The target, a DUF2703 domain-containing protein from Desulfobacca acetoxidans, poses a problem of mixed chemistry. Its helices present leucines, an isoleucine and a phenylalanine among lysines and a glutamate, so a binder has to cover a greasy surface while accommodating the charges around it.

The target sequence is MKQVKTIKITWERLVDDKGETCDRCRDTEIELDKAVRFLEKSLAPGGVHFSVEKRGLNFAEFSQDPSRSNRLWIDGRPLEKWVRAEVGQSPCWGPCQGAECRTLEVNGTIHETIPAELIIKAGLLAVQRQVKKLSGKHP

The starting binder, a 115-residue nanobody, is QVQLVESGGALVQPGGSLRLSCAASGFDFNFGYMRWYRQAPGKEREWVAGMLIVLGQISYEDSVKGRFTISRDDARNTVYLQMNSLKPEDTAVYYCNVEFLSEYWGQGTQVTVSS

Predicted complex (target, then binder):
């Protein structure tokens, strides 16, 4: 008997030589950790777990395409596709030095930091999709 | 602003039935973990039933299984608790509760089961 196993969450952001990142990405990491704790607490009794992979971009990669920083994927699909967000950009400072960094717009609200609410919604939708796939495999 | 408004509490005789409603607003209903709790006089608040809306996952406390049924109306953002075969021990204030990042409570509705 097969069940929903582990949903993979991947997060990619600028990490400089000292291991630091910009403010919006640091805040997103806090939000991501909150979201994962909530998802694990809520869904572990049903045998659903989440794994998190945090990938770094070096400054050279970031400089060529700052929109790659602060990108989040759940079950192989970008967060913005799960929650029907629009990707945009705004200036970010500190290690990002005024580059045009990634934003998400949902229902007229622009998010520089990805709030835990969006990550939780996407996680729940990913579980729902996996449950539907498993039920659809029986004749 | 999250709001939960319970209704339907009443005085009923043992063996009777009652349906409670919880109208929800101020959050995305589909992603809520909706629950019913109850608190009898002099006792701690106890969990009765719950539904994780997006997954349709339902659970009940053992003493109410087979007698109580949780359900929903997505168009009205409302959760129901159908209570059948009511006993004096079911007398309590019934609370609606939701968890999504934070936990929010309604103000409660009184159910009294008495001759």
């Amino acid at each position: 008997m097969k069940q929903v196993k582990t949903i993979k969450i991947t997060w990619e952001r600028l990490v400089d030589d000292k291991g630091e990142t910009c403010d919006r990405c640091r805040d997103t990491e806090i939000e991501l950790d909150k979201a994962v704790r909530f998802l694990e607490k809520s869904l572990a009794p049903g045998g659903v777990h989440f794994s998190v992979e945090k990938r770094g971009l070096n400054f050279a990669e970031f400089s060529q395409d700052p929109s790659r920083s602060n990108r989040l994927w759940i079950d192989g699909r970008p967060l913005e596709k799960w929650v029907r967000a629009e990707v945009g950009q705004s200036p970010c400072w500190g290690p990002c030095q005024g580059a045009e960094c990634r934003t998400l717009e949902v229902n007229g609200t622009i998010h520089e930091t990805i709030p835990a609410e969006l990550i939780i919604k996407a996680g729940l939708l990913a579980v729902q999709r996996q449950v539907k796939k498993l039920s659809g495999k029986h004749p | 602003q999250v709001q939960l408004v319970e209704s339907g509490g009443a005085l009923v005789q043992p063996g009777g039935s009652l349906r409670l409603s919880c109208a929800a607003s101020g959050f995305d209903f589909n992603f809520g973990y909706m629950r019913w709790y109850r608190q009898a006089p002099g006792k701690e608040r106890e969990w009765v039933a719950g539904m994780l809306i997006v997954l349709g996952q339902i659970s009940y406390e053992d003493s109410v299984k087979g007698r109580f049924t949780i359900s929903r109306d997505d168009a009205r953002n409302t959760v129901y608790l159908q209570m059948n075969s009511l006993k004096p021990e079911d007398t309590a204030v019934y609370y609606c509760n939701v968890e999504f990042l934070s936990e929010y409570w309604g103000q409660g509705t009184q159910v009294t089961v008495s001759s």

All structures and binding outcomes here are computed predictions, and none comes from an assay. Numbering runs sequentially along each chain, without any antibody convention.

At the start, the binder's CDR1 pairs D28 with target K121 and lays F31 against K121, L124 and L125. In CDR2, V54 and L55 cover target L124, V127 and Q128. In CDR3, E99 forms a salt bridge with target K41, while F100 and L101 sit around target E117 and I120.

With F31Y/L55R/F100L installed, the nanobody is predicted to be a far poorer binder. It has no reliable placement on the target, so new contacts cannot be read. Hydrophobic contacts in all three loops change together, and the blame cannot be divided.

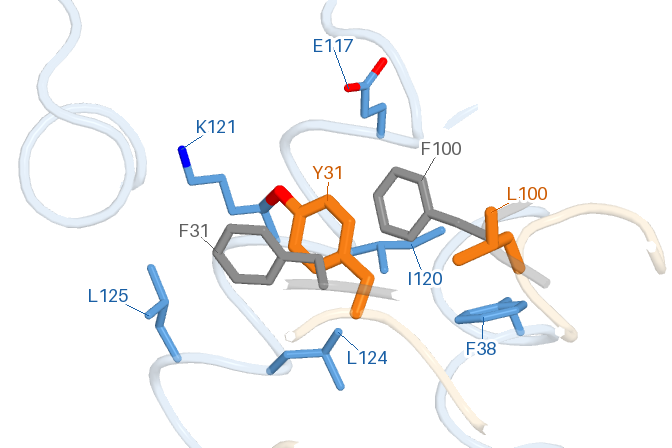
F31Y and F100L are shown with old side chains in gray, new ones in orange, and target residues including I120, K121 and L124 in blue. Here and below, any dashes link polar atoms that lie close in one sampled model; only those that persist from model to model count as bonds in the text.

The mutant containing Y33H/Q57L/S102D is computed to bind more tightly than the start and becomes the best design so far. None of the three old residues touches the target steadily, and of the new ones only L57, in CDR2, does so, against target M1. That alone does not establish which mutation helps.

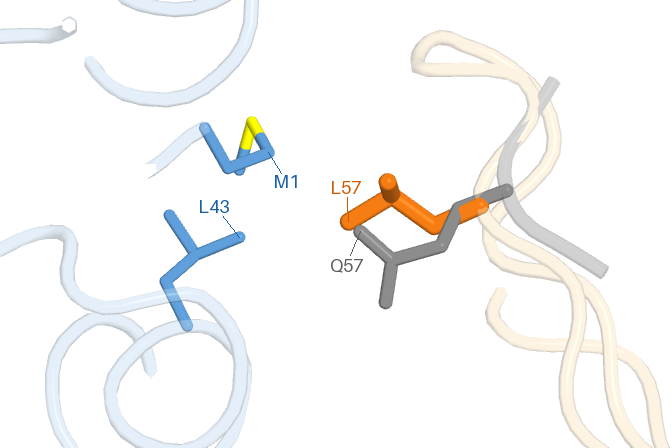
Q57L is shown beside target M1 and L43.

The V54F mutant is expected to lose affinity. Valine contacts target L124 and makes a backbone hydrogen bond to Q128, whereas phenylalanine contacts L124 and L125 without that bond. Elsewhere, binder H33 and L52 gain contacts around target S42, but binder L101 leaves target I120, suggesting that the bulky ring shifts how the nanobody sits.

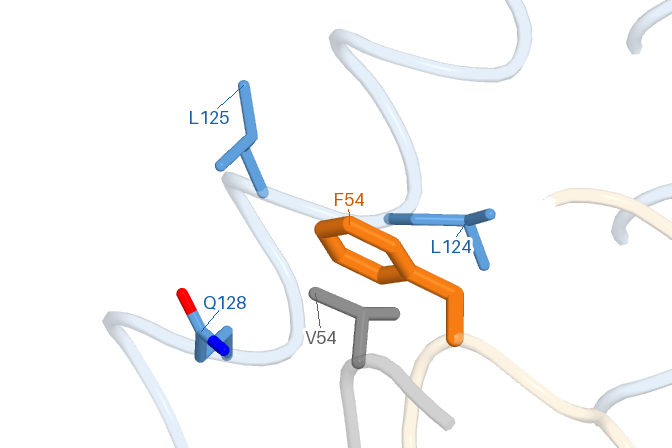
V54F is shown with target L124, L125 and Q128.

For the reversion L57Q, predicted affinity is about the same as that of the best design so far. Glutamine only grazes target M1, so the leucine's contact seems dispensable, and the earlier gain probably owes more to H33, D102 or both. L57 stays.

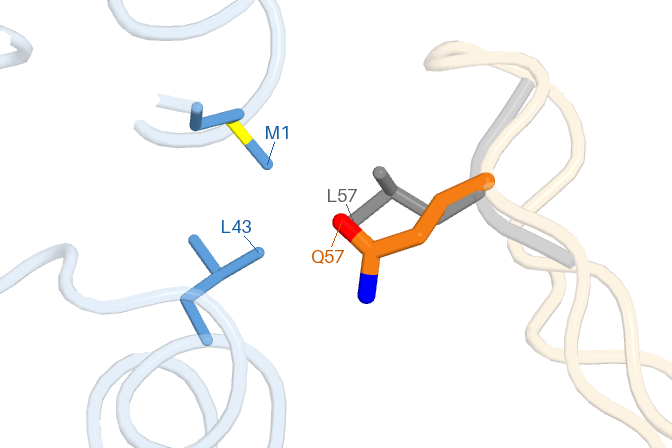
L57Q is shown near target M1 and L43.

The modeled complex suggests that F31I greatly loosens binding. Isoleucine still meets target K121 and L124 but misses L125, and binder L55 loses target V127. A shorter, β-branched side chain probably cannot span the patch that the flat ring covers.

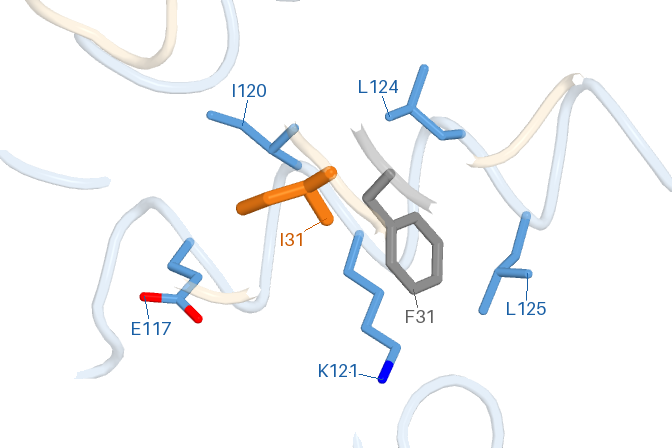
F31I is shown against target K121, L124 and L125.

With L101A, the nanobody is predicted to be a better binder, and the mutation is carried forward. Leucine touches target A116, E117 and I120, while alanine keeps only E117. In exchange, binder H33 now rests against target F38 and S42 and hydrogen-bonds to the serine. Trimming CDR3 may let CDR1 settle closer.

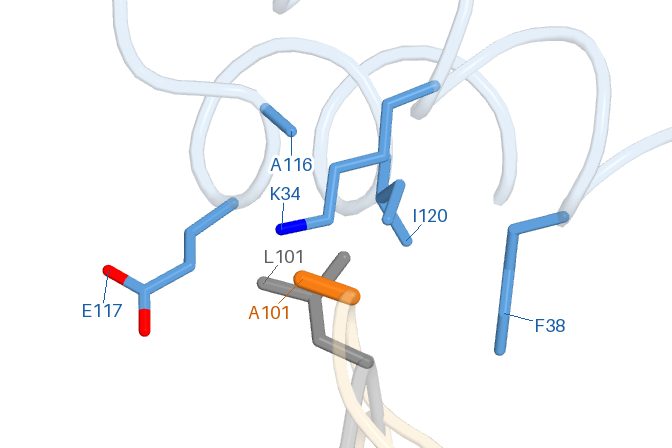
L101A is shown with target F38, A116, E117 and I120.

The sequence containing D28N binds far more loosely in the prediction. Aspartate lies against target K121 and forms a salt bridge with it, while asparagine makes no lasting contact. The two are nearly the same size, which points to the negative charge as what matters.

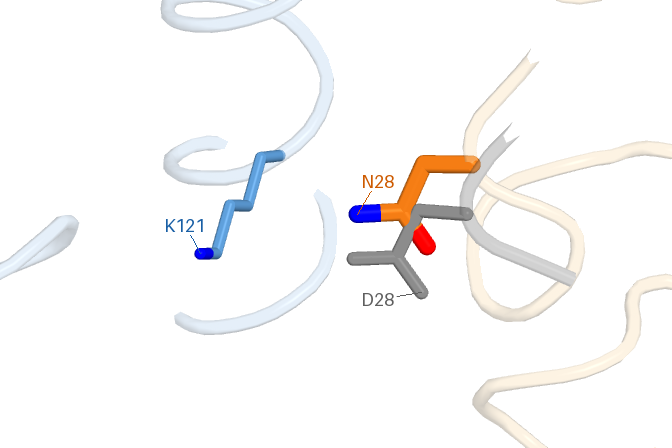
D28N is shown beside target K121.

The H33Q mutant is expected to roughly keep the affinity of the best design so far. Glutamine still touches target F38 but gives up S42 and its hydrogen bond, and binder L52 loses target L43. That hydrogen bond therefore seems inessential, though H33 is retained.

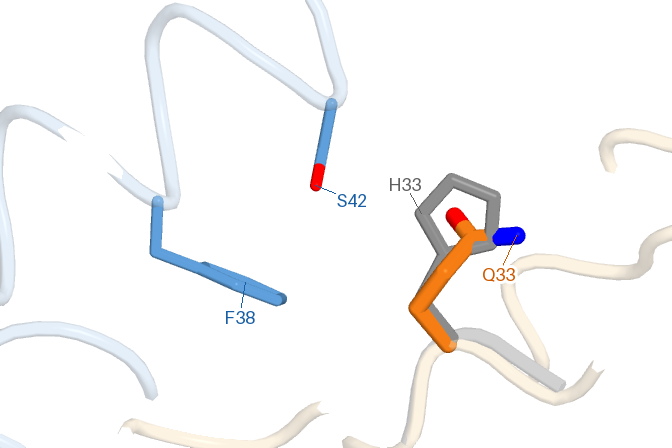
H33Q is shown with target F38 and S42.

The computed affinity of V54L is higher, making this the best design so far. Leucine gives up valine's backbone hydrogen bond but lies across target L124, L125 and Q128, and binder L52 picks up target S42. It plausibly reaches farther than valine while fitting more easily than phenylalanine's rigid ring.

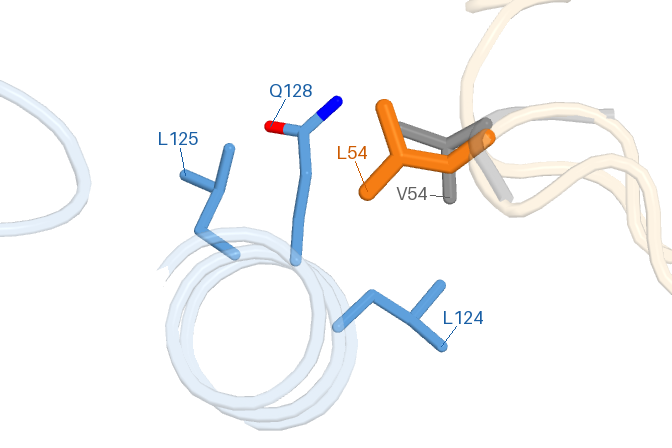
V54L is shown against target L124, L125 and Q128.

Modeling suggests that D28G/F31L/F100L weakens binding sharply. Glycine loses the salt bridge to target K121, and binder L31 keeps K121 and L124 but misses L125. Binder L100 only skims target F38, E117 and I120, where phenylalanine pressed on E117, I120 and K121. The first two losses echo D28N and F31I, although their shares are not separable here.

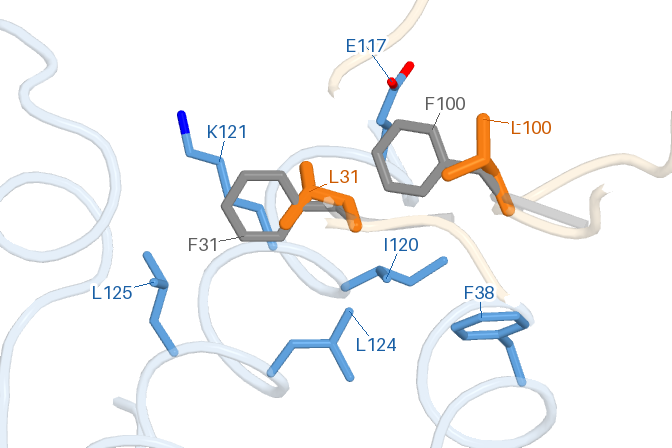
F31L and F100L are shown with target E117, I120, K121, L124 and L125.

With L54N/L55S/D102N in place, the predicted result is a much inferior binder, with no dependable bound arrangement. Two leucines that covered target L124, L125, V127 and Q128 turn polar. Binder D102, which by now forms a salt bridge with target K34, also loses its charge. Either kind of change could be costly.

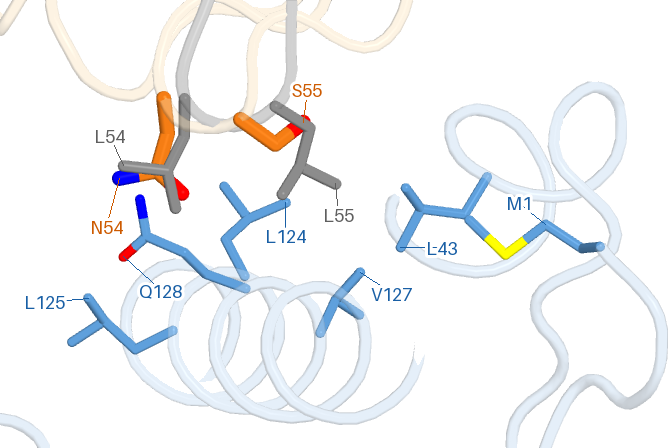
L54N and L55S are shown near target L124, L125, V127 and Q128.

The mutant carrying F100I is computed to bind more loosely. The ring's packing against target E117, I120 and K121 gives way to glancing contact with F38, E117 and I120. In this setting, isoleucine apparently supplies nothing to make up the difference.

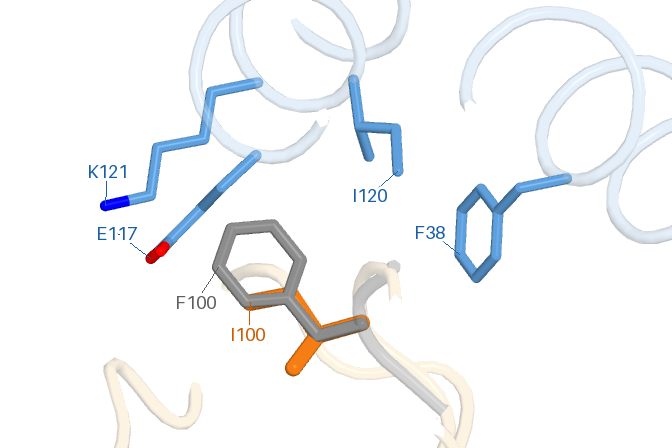
F100I is shown with target F38, E117, I120 and K121.

L55S/L57F/D102Y is expected to lose a great deal of affinity, and no convincing complex emerges. Binder L57 was only brushing target S42 and G46, whereas L55 lay on V127 and Q128 and D102 paired with K34. Losing those firmer contacts is a plausible cause, though the two new rings might also interfere.

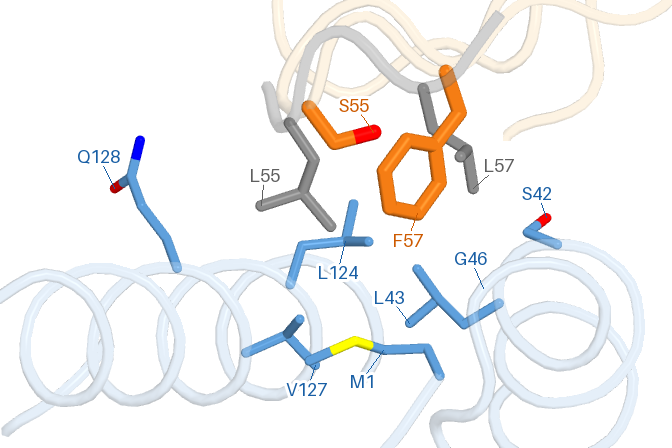
L55S and L57F are shown with target S42, G46, V127 and Q128.

The predicted affinity of D28I/L54A/L55I is far lower, again without a trustworthy placement. These mutations remove the acid facing target K121, shorten the side chain covering L124 and L125, and reshape the one on V127. D28N suggests that losing the charge could be enough by itself.

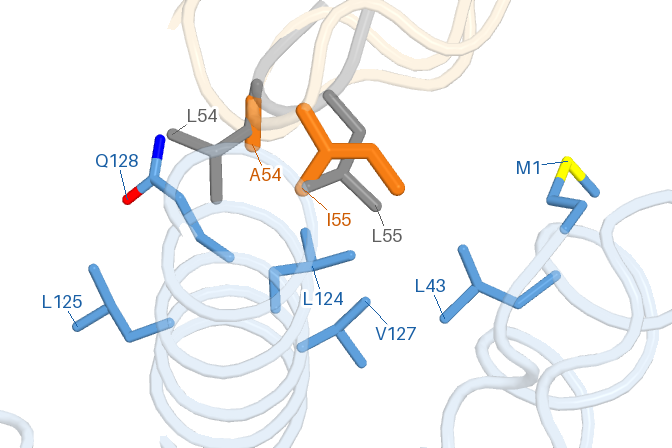
L54A and L55I are shown beside target L124, L125, V127 and Q128.

The modeled complex suggests that G32A/M34I/F100T tightens binding, and all three mutations are kept. CDR1 positions 32 and 34 have no consistent contact with the target before or after. Threonine trades the ring's packing for a light touch on target F38 and I120, while binder A101 gains target A116. These contacts do not really explain the improvement. The CDR1 changes might steady the loop, but no mutant isolates them.

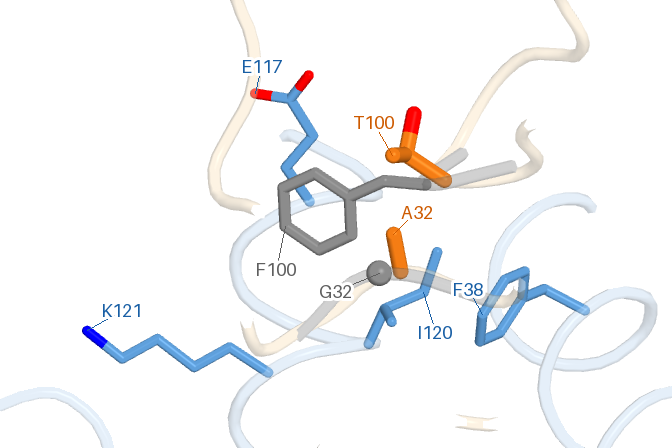
F100T and G32A are shown with target F38, E117, I120 and K121.

This is the best design overall, Y33H/Q57L/S102D joined by L101A, V54L and G32A/M34I/F100T, and it is predicted to bind far better than the start through a confidently modeled interface. Its sequence is QVQLVESGGALVQPGGSLRLSCAASGFDFNFAHIRWYRQAPGKEREWVAGMLILLGLISYEDSVKGRFTISRDDARNTVYLQMNSLKPEDTAVYYCNVETADEYWGQGTQVTVSS

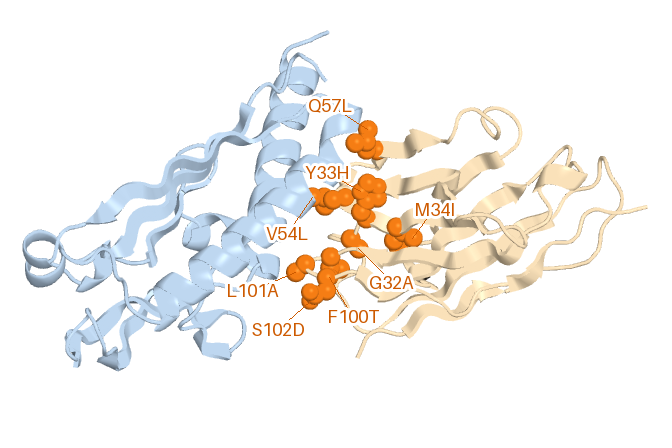
The whole final complex is shown with the target in pale blue, the binder in pale orange, and side chains that differ from the start as orange spheres.

Against this target, the predictions most clearly favor an acid at binder position 28 for target K121, although that bridge is not among the final complex's contacts, and phenylalanine at 31 to span K121, L124 and L125. They favor leucine at binder position 54 and, on evidence from combined mutations only, at 55, covering the target helix from L124 to Q128. Binder E99 and D102 meet target K41 and K34, though neither is tested alone. Binder position 101 does better with alanine than leucine, 33 accepts histidine or glutamine, and 57 accepts leucine or glutamine. Position 100 prefers phenylalanine to isoleucine, yet takes threonine alongside A32 and I34. The changes to avoid are neutralizing D28, swapping F31 for an aliphatic residue, putting phenylalanine at 54 and, probably, making L54 and L55 polar.